The antibody fragment studied here covers a mostly helical face of the ribonuclease VapC, where leucines and other nonpolar side chains lie among arginines and acidic residues.

Target sequence: MSVLVDTSVWVDHFRRPLPALIQLLRSDNVLTHPLVMLELACGTPPEPRARTLGDLALLRQTRLAMPGEVADWIERERLYGRGCGAVDCSLLASVLLTASTRLWTRDRRLAELAEQFGVHYVPPDLP

Starting heavy chain (HC) and light chain (LC) variable domains: VH: EVQLVQSGAEVKKPGSSVKVSCKASGGSFRFSLNSWVRQAPGQGLEWMGVILTINGITNYAQKFQGRVTITADESTSTAYMELSSLRSEDTAVYYCAREAIFFKEEYSWGQGTLVTVSS VL: NFMLTQPHSVSESPGKTVTISCTRSSGSIGGGALQWYQQRPGSAPTTVIYENSKRPSGVPDRFSGSIDSSSNSASLTISGLKTEDEADYYCQSDDLFTLTYVFGGGTKLTVL

Here is the predicted structure of the unmutated complex.
Amino acid sequence: MSVLVDTSVWVDHFRRPLPALIQLLRSDNVLTHPLVMLELACGTPPEPRARTLGDLALLRQTRLAMPGEVADWIERERLYGRGCGAVDCSLLASVLLTASTRLWTRDRRLAELAEQFGVHYVPPDLP
Amino acid sequence: EVQLVQSGAEVKKPGSSVKVSCKASGGSFRFSLNSWVRQAPGQGLEWMGVILTINGITNYAQKFQGRVTITADESTSTAYMELSSLRSEDTAVYYCAREAIFFKEEYSWGQGTLVTVSS
Amino acid sequence: NFMLTQPHSVSESPGKTVTISCTRSSGSIGGGALQWYQQRPGSAPTTVIYENSKRPSGVPDRFSGSIDSSSNSASLTISGLKTEDEADYYCQSDDLFTLTYVFGGGTKLTVL
């Protein structure tokens, strides 16, 4: 089982290391996505930025739902007008394309959608 | 502290192959970038390639593409570099170097392995 | 595909301060993490600076590293020079997006 870790969780981890994320990293179960990388690049990741972003670039990626596929999926599942943006939908659609993969997010709306599609990751409470 | 111990010196004939080992101790081998760097007599450091140990992804310097193979064995915490079709200009000290990703560990170097290619 | 250029040699007297430069030919110096290695004659390299400015444990604080985006370069600064600092020094940068490492040509430091 692999986990796509969204931007909100990475930001939390950079402020205070998350034991559940450390465990997933050590077992090679963390996936990334170009849009997560892009959002992190727009922020202030830990210095040196090149190392932080470079380390993330070594992670395996989900399958990538292309914009047209995401748009078709939004229409089919009637996801429009529910407060989730293009990035959120792209991440969730990409997780749904990727076998045995769940989505870890701090965004309540995205977490609710991920749960609706059966792919929400709830981290264990680790010491 | 991670320590890297390399295999002993070798004397090889032109056209043969050499395989140098690099055993890590005292840290996590699994989540590392293991590079191979060589130094010909009187010359600077020349990067040969790297392996990401968790998944085995490699990249090689263009100069060595097709002659070098870098591998890793997690069960023994050992990386290997094999250089084929040896020439006299491949005479050098071969170093392994390790850096961790995500976990802010220090960069480490092996002691070096002299490979002499002579007829 | 970039190069790192170092002066071939530098020299300075014991007790003084020396700075060794490392200039990147294309792309930003901040586009990779920058390391400095010390190599004494007959010995393996050792790391004196990693990730632009961090010192490994056991490296004295008279060694410092920095990068400068305006000159597109890195600097290794050694204050309070000692005769034991006489060595070759190499900068190295990476591009983890392409899994590529680049070494500078090395600088021979002489302590006169």

The target's helices contribute Leu25, Arg26, Arg51, Asp55 and Leu58, among others, and its loops add Asp28, Pro48 and Arg60. Numbering is sequential along each chain and follows no antibody scheme.

All structures and outcomes are computed rather than measured, with each effect read from a comparison of predicted interfaces. Every mutant is built from and judged against the reference, the best design so far.

## Mutant 1: HC 103

Q: Does changing HC phenylalanine 103 to threonine give a mutant that outperforms the reference at binding?

A: No, it is predicted to underperform by a wide margin. HC Phe103 rests against target Arg26, and with threonine the complex cannot be modelled reliably. A short, polar side chain probably cannot replace the ring's broad contact.

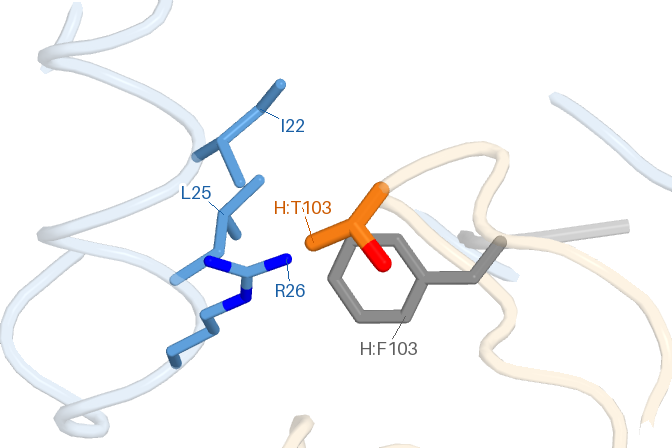
HC phenylalanine 103 (old side chain, gray) to threonine (new, orange), with target Ile22, Leu25 and Arg26 (blue). Only one of the repeated predictions is pictured each time, with dashes for its possible hydrogen bonds; the description keeps to bonds found in a majority of the models.

## Mutant 2: HC 52

Q: Should HC leucine 52 to methionine go into affinity maturation?

A: No; it seems to undermine predicted binding severely. HC Leu52 touches target Leu58, whereas the mutant finds no dependable placement. Methionine is also nonpolar, so its unbranched, flexible shape may be the problem.

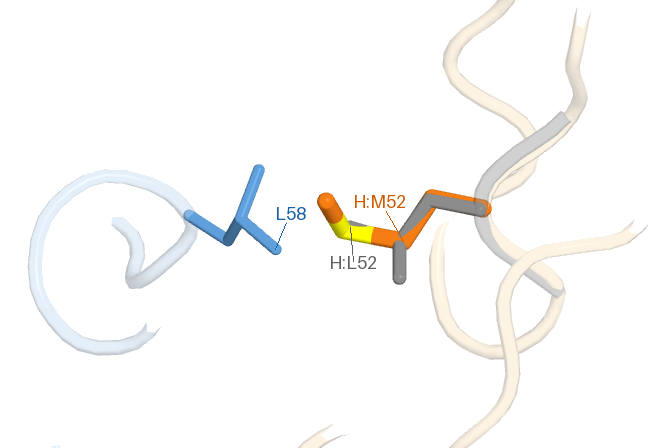
HC leucine 52 to methionine, overlaid on the reference pose beside target Leu58.

## Mutant 3: HC 104

Q: Would the antibody bind better or worse after HC lysine 104 to tyrosine?

A: Much worse, according to the prediction. HC Lys104 only grazes target Glu47, yet the mutant's binding geometry is uncertain. So slight a contact explains little, though lost charge attraction or added bulk could matter.

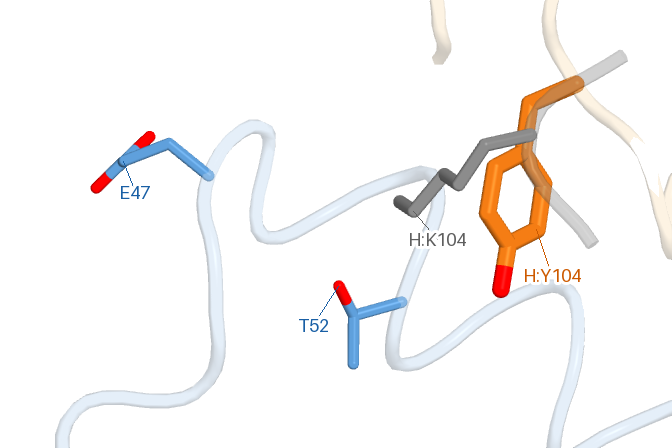
HC lysine 104 to tyrosine, overlaid on the reference pose with target Glu47 and Thr52.

## Mutant 4: HC 103

Q: Does HC phenylalanine 103 to tryptophan strengthen or weaken the complex?

A: It greatly weakens the predicted complex. The phenyl ring lies against target Arg26, but no trustworthy arrangement emerges for the larger indole. Together with the threonine result, this suggests a site sensitive to size and shape.

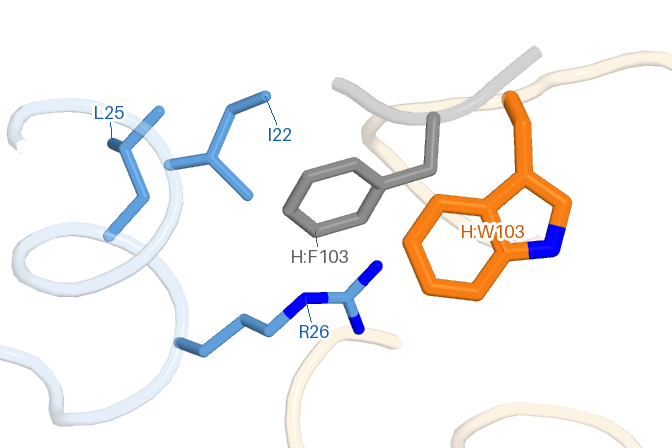
HC phenylalanine 103 to tryptophan, overlaid on the reference pose with target Ile22, Leu25 and Arg26.

## Mutant 5: HC 99 and 107

Q: Does HC glutamate 99 to leucine, with HC tyrosine 107 to aspartate, outperform the reference?

A: No, the pair is predicted to fall far short. HC Glu99 forms a salt bridge with target Arg51, and HC Tyr107 hydrogen-bonds to it. The mutant cannot be placed with confidence. Disturbing the arginine's partners is a plausible cause, but this comparison cannot divide the blame.

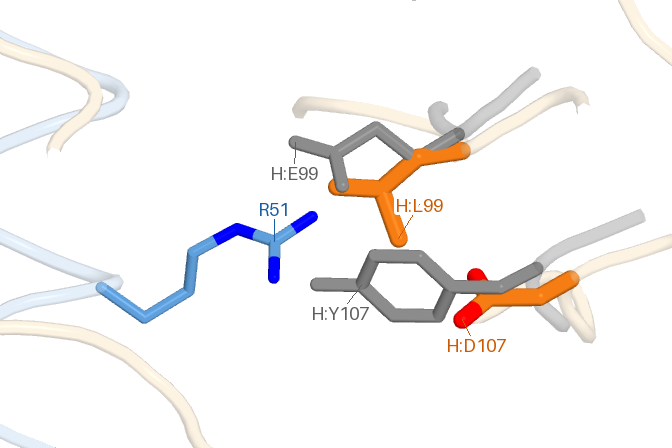
HC glutamate 99 to leucine and tyrosine 107 to aspartate, with target Arg51.

## Mutant 6: HC 31

Q: Does HC phenylalanine 31 to leucine belong in affinity maturation?

A: Yes; it seems to boost predicted binding, and this mutant becomes the reference. HC Phe31 contacts target Leu25 and Arg26, while leucine keeps only Leu25. The contacts alone do not explain the gain; perhaps the smaller side chain fits more easily.

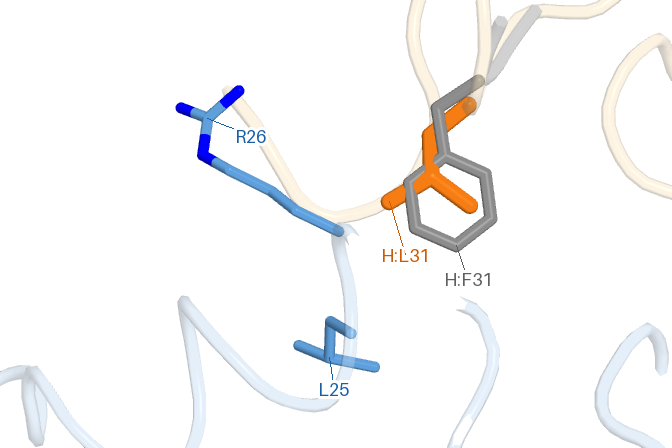
HC phenylalanine 31 to leucine, with target Leu25 and Arg26.

## Mutant 7: HC 99

Q: Would binding be better or worse after HC glutamate 99 to leucine alone?

A: Far worse, as modelled. The salt bridge to target Arg51 gives way to a glancing touch, since leucine offers neither charge nor side-chain hydrogen bonds. LC Asp94 now pairs with the arginine, but apparently cannot compensate.

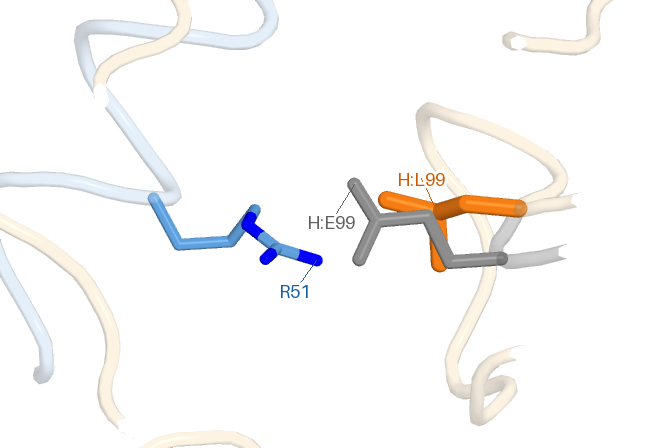
HC glutamate 99 to leucine, with target Arg51.

## Mutant 8: HC 54 and 103

Q: Do HC isoleucine 54 to valine and HC phenylalanine 103 to arginine strengthen or weaken the complex?

A: They are predicted to weaken it sharply, leaving its structure uncertain. In the reference, HC Ile54 meets target Asp28, and HC Phe103 nestles against target Ile22, Leu25 and Arg26. Arginine would bring positive charge beside nonpolar groups and another arginine, though the shorter valine may also contribute.

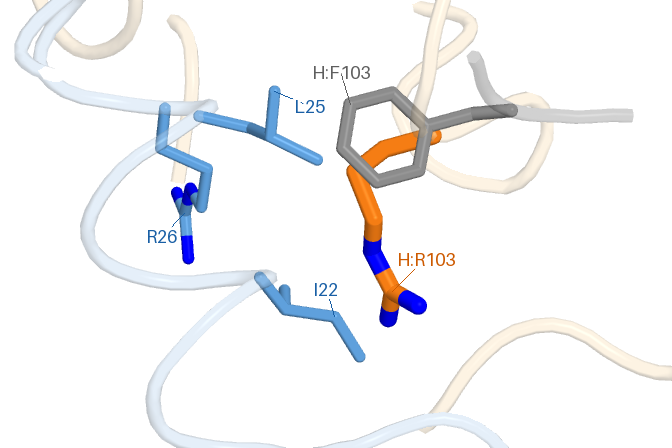
HC phenylalanine 103 to arginine, with target Ile22, Leu25 and Arg26.

## Mutant 9: HC 52

Q: Does the HC leucine 52 to histidine mutant outperform the reference?

A: No, its computed binding is far poorer. The contact between HC Leu52 and target Leu58 is nonpolar, and histidine yields no convincing binding mode. Its polar ring is probably a poor partner for leucine.

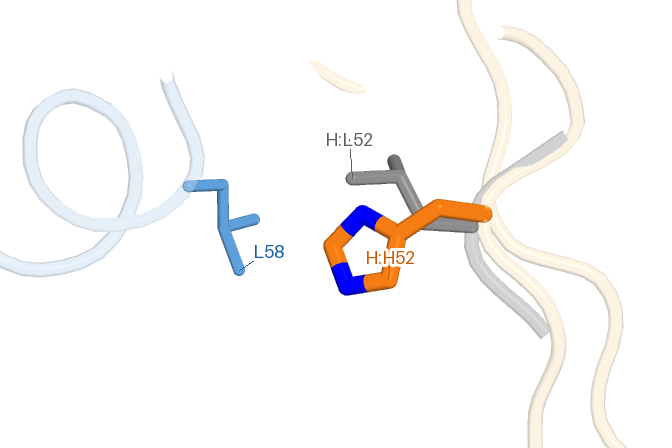
HC leucine 52 to histidine, overlaid on the reference pose beside target Leu58.

## Mutant 10: HC 55

Q: Should affinity maturation include HC asparagine 55 to arginine?

A: Yes; predicted binding improves, and the mutation joins the reference. HC Asn55 hardly reaches target Leu58, whereas arginine hydrogen-bonds to that residue's backbone and lies along target Arg60. Its greater reach probably accounts for the benefit. Elsewhere, LC Leu99 gains contact with target Leu58, and HC Phe102 loses target Trp10.

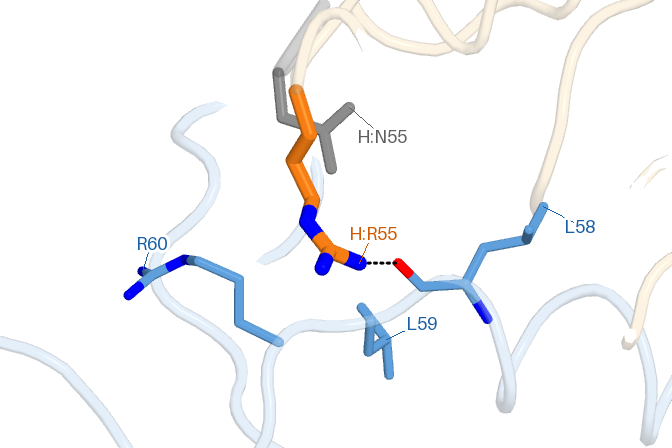
HC asparagine 55 to arginine, with target Leu58, Leu59 and Arg60.

## Mutant 11: HC 33

Q: Would the antibody bind better or worse after HC leucine 33 to tryptophan?

A: Much worse, in the prediction. HC Leu33 sits against target Leu58, but tryptophan holds no stable contact and the antibody shifts, perhaps because the ring cannot fit. HC Ile54 leaves target Asp28, HC Arg55 leaves target Arg60, and HC Ala100 loses its backbone hydrogen bond to target Arg51. HC Phe103 gains target Leu25, while HC Lys104 pairs with target Asp55 but approaches the like-charged Arg51.

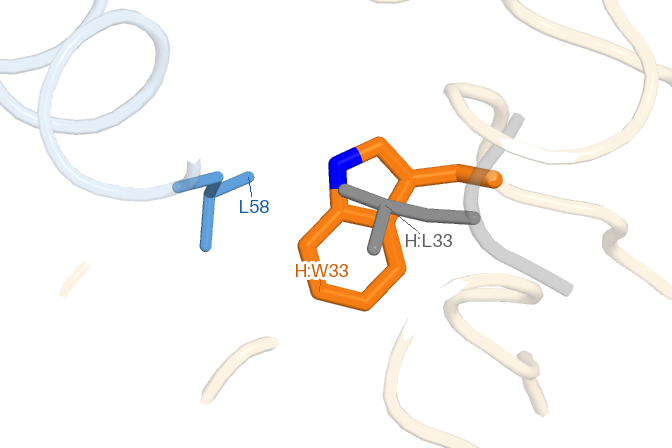
HC leucine 33 to tryptophan, with target Leu58.

## Mutant 12: LC 52

Q: Does LC asparagine 52 to glycine strengthen or weaken the complex?

A: It weakens the modelled complex greatly. LC Asn52 merely brushes target Pro48, and glycine makes no lasting contact. HC Phe103 gains target Leu25, but HC Tyr107 loses its hydrogen bond to target Arg51. The damage may be indirect, with glycine loosening a loop near that arginine.

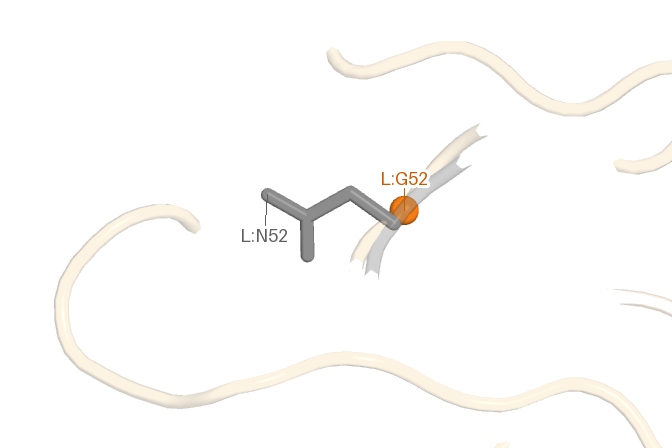
LC asparagine 52 to glycine, with the reference overlaid on the new pose and no target residue near enough to draw.

## Mutant 13: HC 102

Q: Does the HC phenylalanine 102 to methionine mutant outperform the reference?

A: No, they are predicted to perform alike, so phenylalanine stays. Methionine preserves the contacts with target Leu25, Asp55, Leu56 and Leu59 and the backbone hydrogen bond to Asp55, and also reaches Trp10. A long nonpolar chain seems able to stand in for the ring. Meanwhile, HC Leu31 and Phe103 gain target Leu25, HC Arg55 gains target Leu59, and LC Phe97 loses target Met37.

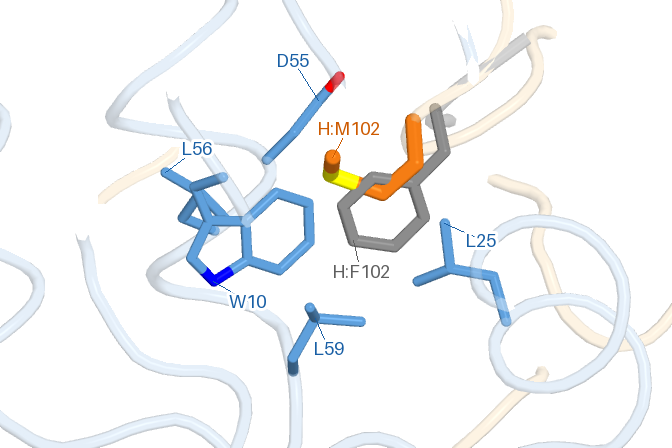
HC phenylalanine 102 to methionine, with target Trp10, Leu25, Asp55, Leu56 and Leu59.

## Mutant 14: HC 33 and 102

Q: Should HC leucine 33 to glycine and HC phenylalanine 102 to leucine enter affinity maturation together?

A: No; they are expected to undermine binding badly. Glycine gives up the contact with target Leu58, and HC Leu102 retains its other partners but misses target Leu25. HC Arg55 trades its hydrogen bond and its contact with target Arg60 for simple packing against Leu58, and LC Glu51 stops pressing against target Arg51. New contacts from HC Arg30 to target Asp28 and HC Phe103 to target Leu25 do not compensate. Lost nonpolar bulk is a likely cause, though neither mutation is tested alone.

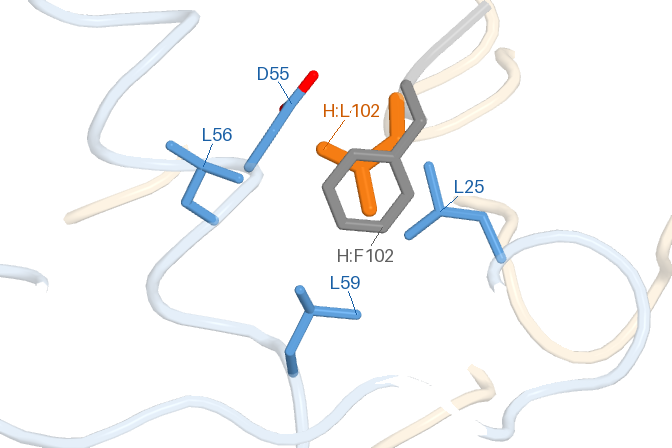
HC phenylalanine 102 to leucine, with target Leu25, Asp55, Leu56 and Leu59.

## Mutant 15: HC 28 and 52

Q: Would binding be better or worse after HC serine 28 to aspartate and HC leucine 52 to phenylalanine?

A: Better, as computed, and both mutations enter the reference. HC Ser28 has no consistent target partner, but aspartate forms a salt bridge with target Arg26. HC Phe52 maintains the contact with target Leu58 using a rigid, nonpolar ring. HC Leu31 gains target Leu25 and LC Leu96 gains target Arg51, while LC Leu99 loses target Leu58. Either mutation, or both, could supply the benefit.

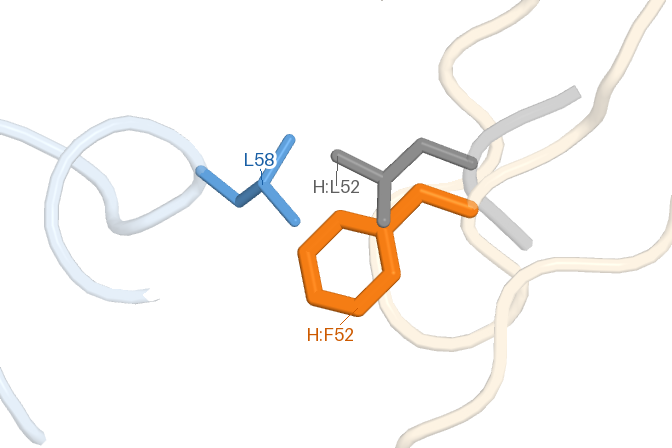
HC leucine 52 to phenylalanine, with target Leu58.

## Mutant 16: LC 56

Q: Does LC proline 56 to alanine strengthen or weaken the complex?

A: It does neither appreciably in the prediction, and the reference stands. Neither residue engages the target steadily, which probably explains the tolerance. LC Asn52 settles against target Pro48 without evident benefit.

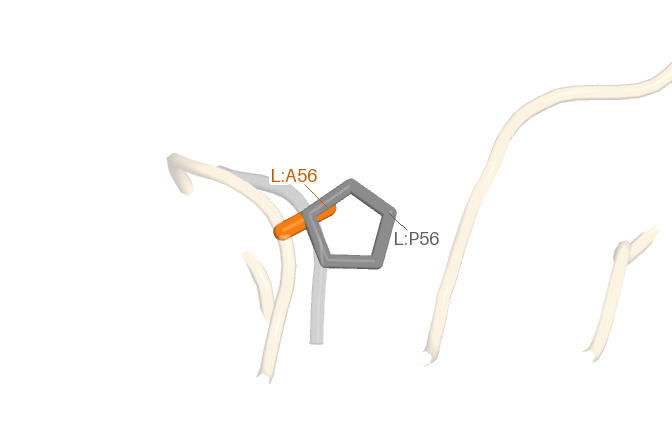
LC proline 56 to alanine, with no target residue near enough to draw.

## What the target wants

The best design is mutant 15, predicted to bind far better than the start. It carries HC serine 28 to aspartate, phenylalanine 31 to leucine, leucine 52 to phenylalanine and asparagine 55 to arginine.

Final sequences: VH: EVQLVQSGAEVKKPGSSVKVSCKASGGDFRLSLNSWVRQAPGQGLEWMGVIFTIRGITNYAQKFQGRVTITADESTSTAYMELSSLRSEDTAVYYCAREAIFFKEEYSWGQGTLVTVSS VL: NFMLTQPHSVSESPGKTVTISCTRSSGSIGGGALQWYQQRPGSAPTTVIYENSKRPSGVPDRFSGSIDSSSNSASLTISGLKTEDEADYYCQSDDLFTLTYVFGGGTKLTVL

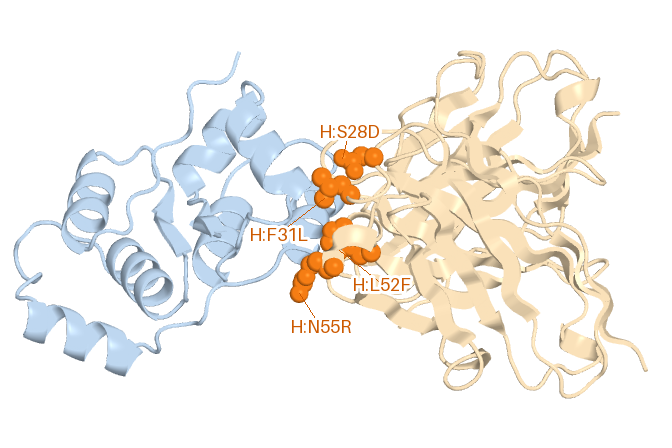
The whole final complex, with the target pale blue, the antibody pale orange and the side chains that differ from the start as orange spheres.

The predictions favor a nonpolar core over the target's leucines. HC 102 suits phenylalanine or methionine, and HC 31 prefers leucine to phenylalanine beside target Leu25. HC 103 does best with phenylalanine, against target Ile22 and Arg26. Target Leu58 is covered by HC Leu33, HC Ile101 and leucine or phenylalanine at HC 52.

Around that core, they favor matched polar partners. Target Arg51 wants the negative charge of HC Glu99, supported by hydrogen bonds from HC Tyr107 and the HC Ala100 backbone. A long hydrogen-bond donor at HC 55 reaches the backbone of target Leu58. Aspartate at HC 28 complements target Arg26, although its benefit is seen only alongside HC Phe52.

The predictions argue against tryptophan at HC 33 or 103, threonine at HC 103, methionine or histidine at HC 52, and leucine in place of HC Glu99. They also favor keeping HC Lys104 over tyrosine and LC Asn52 over glycine, however slight those residues' contacts with the target appear.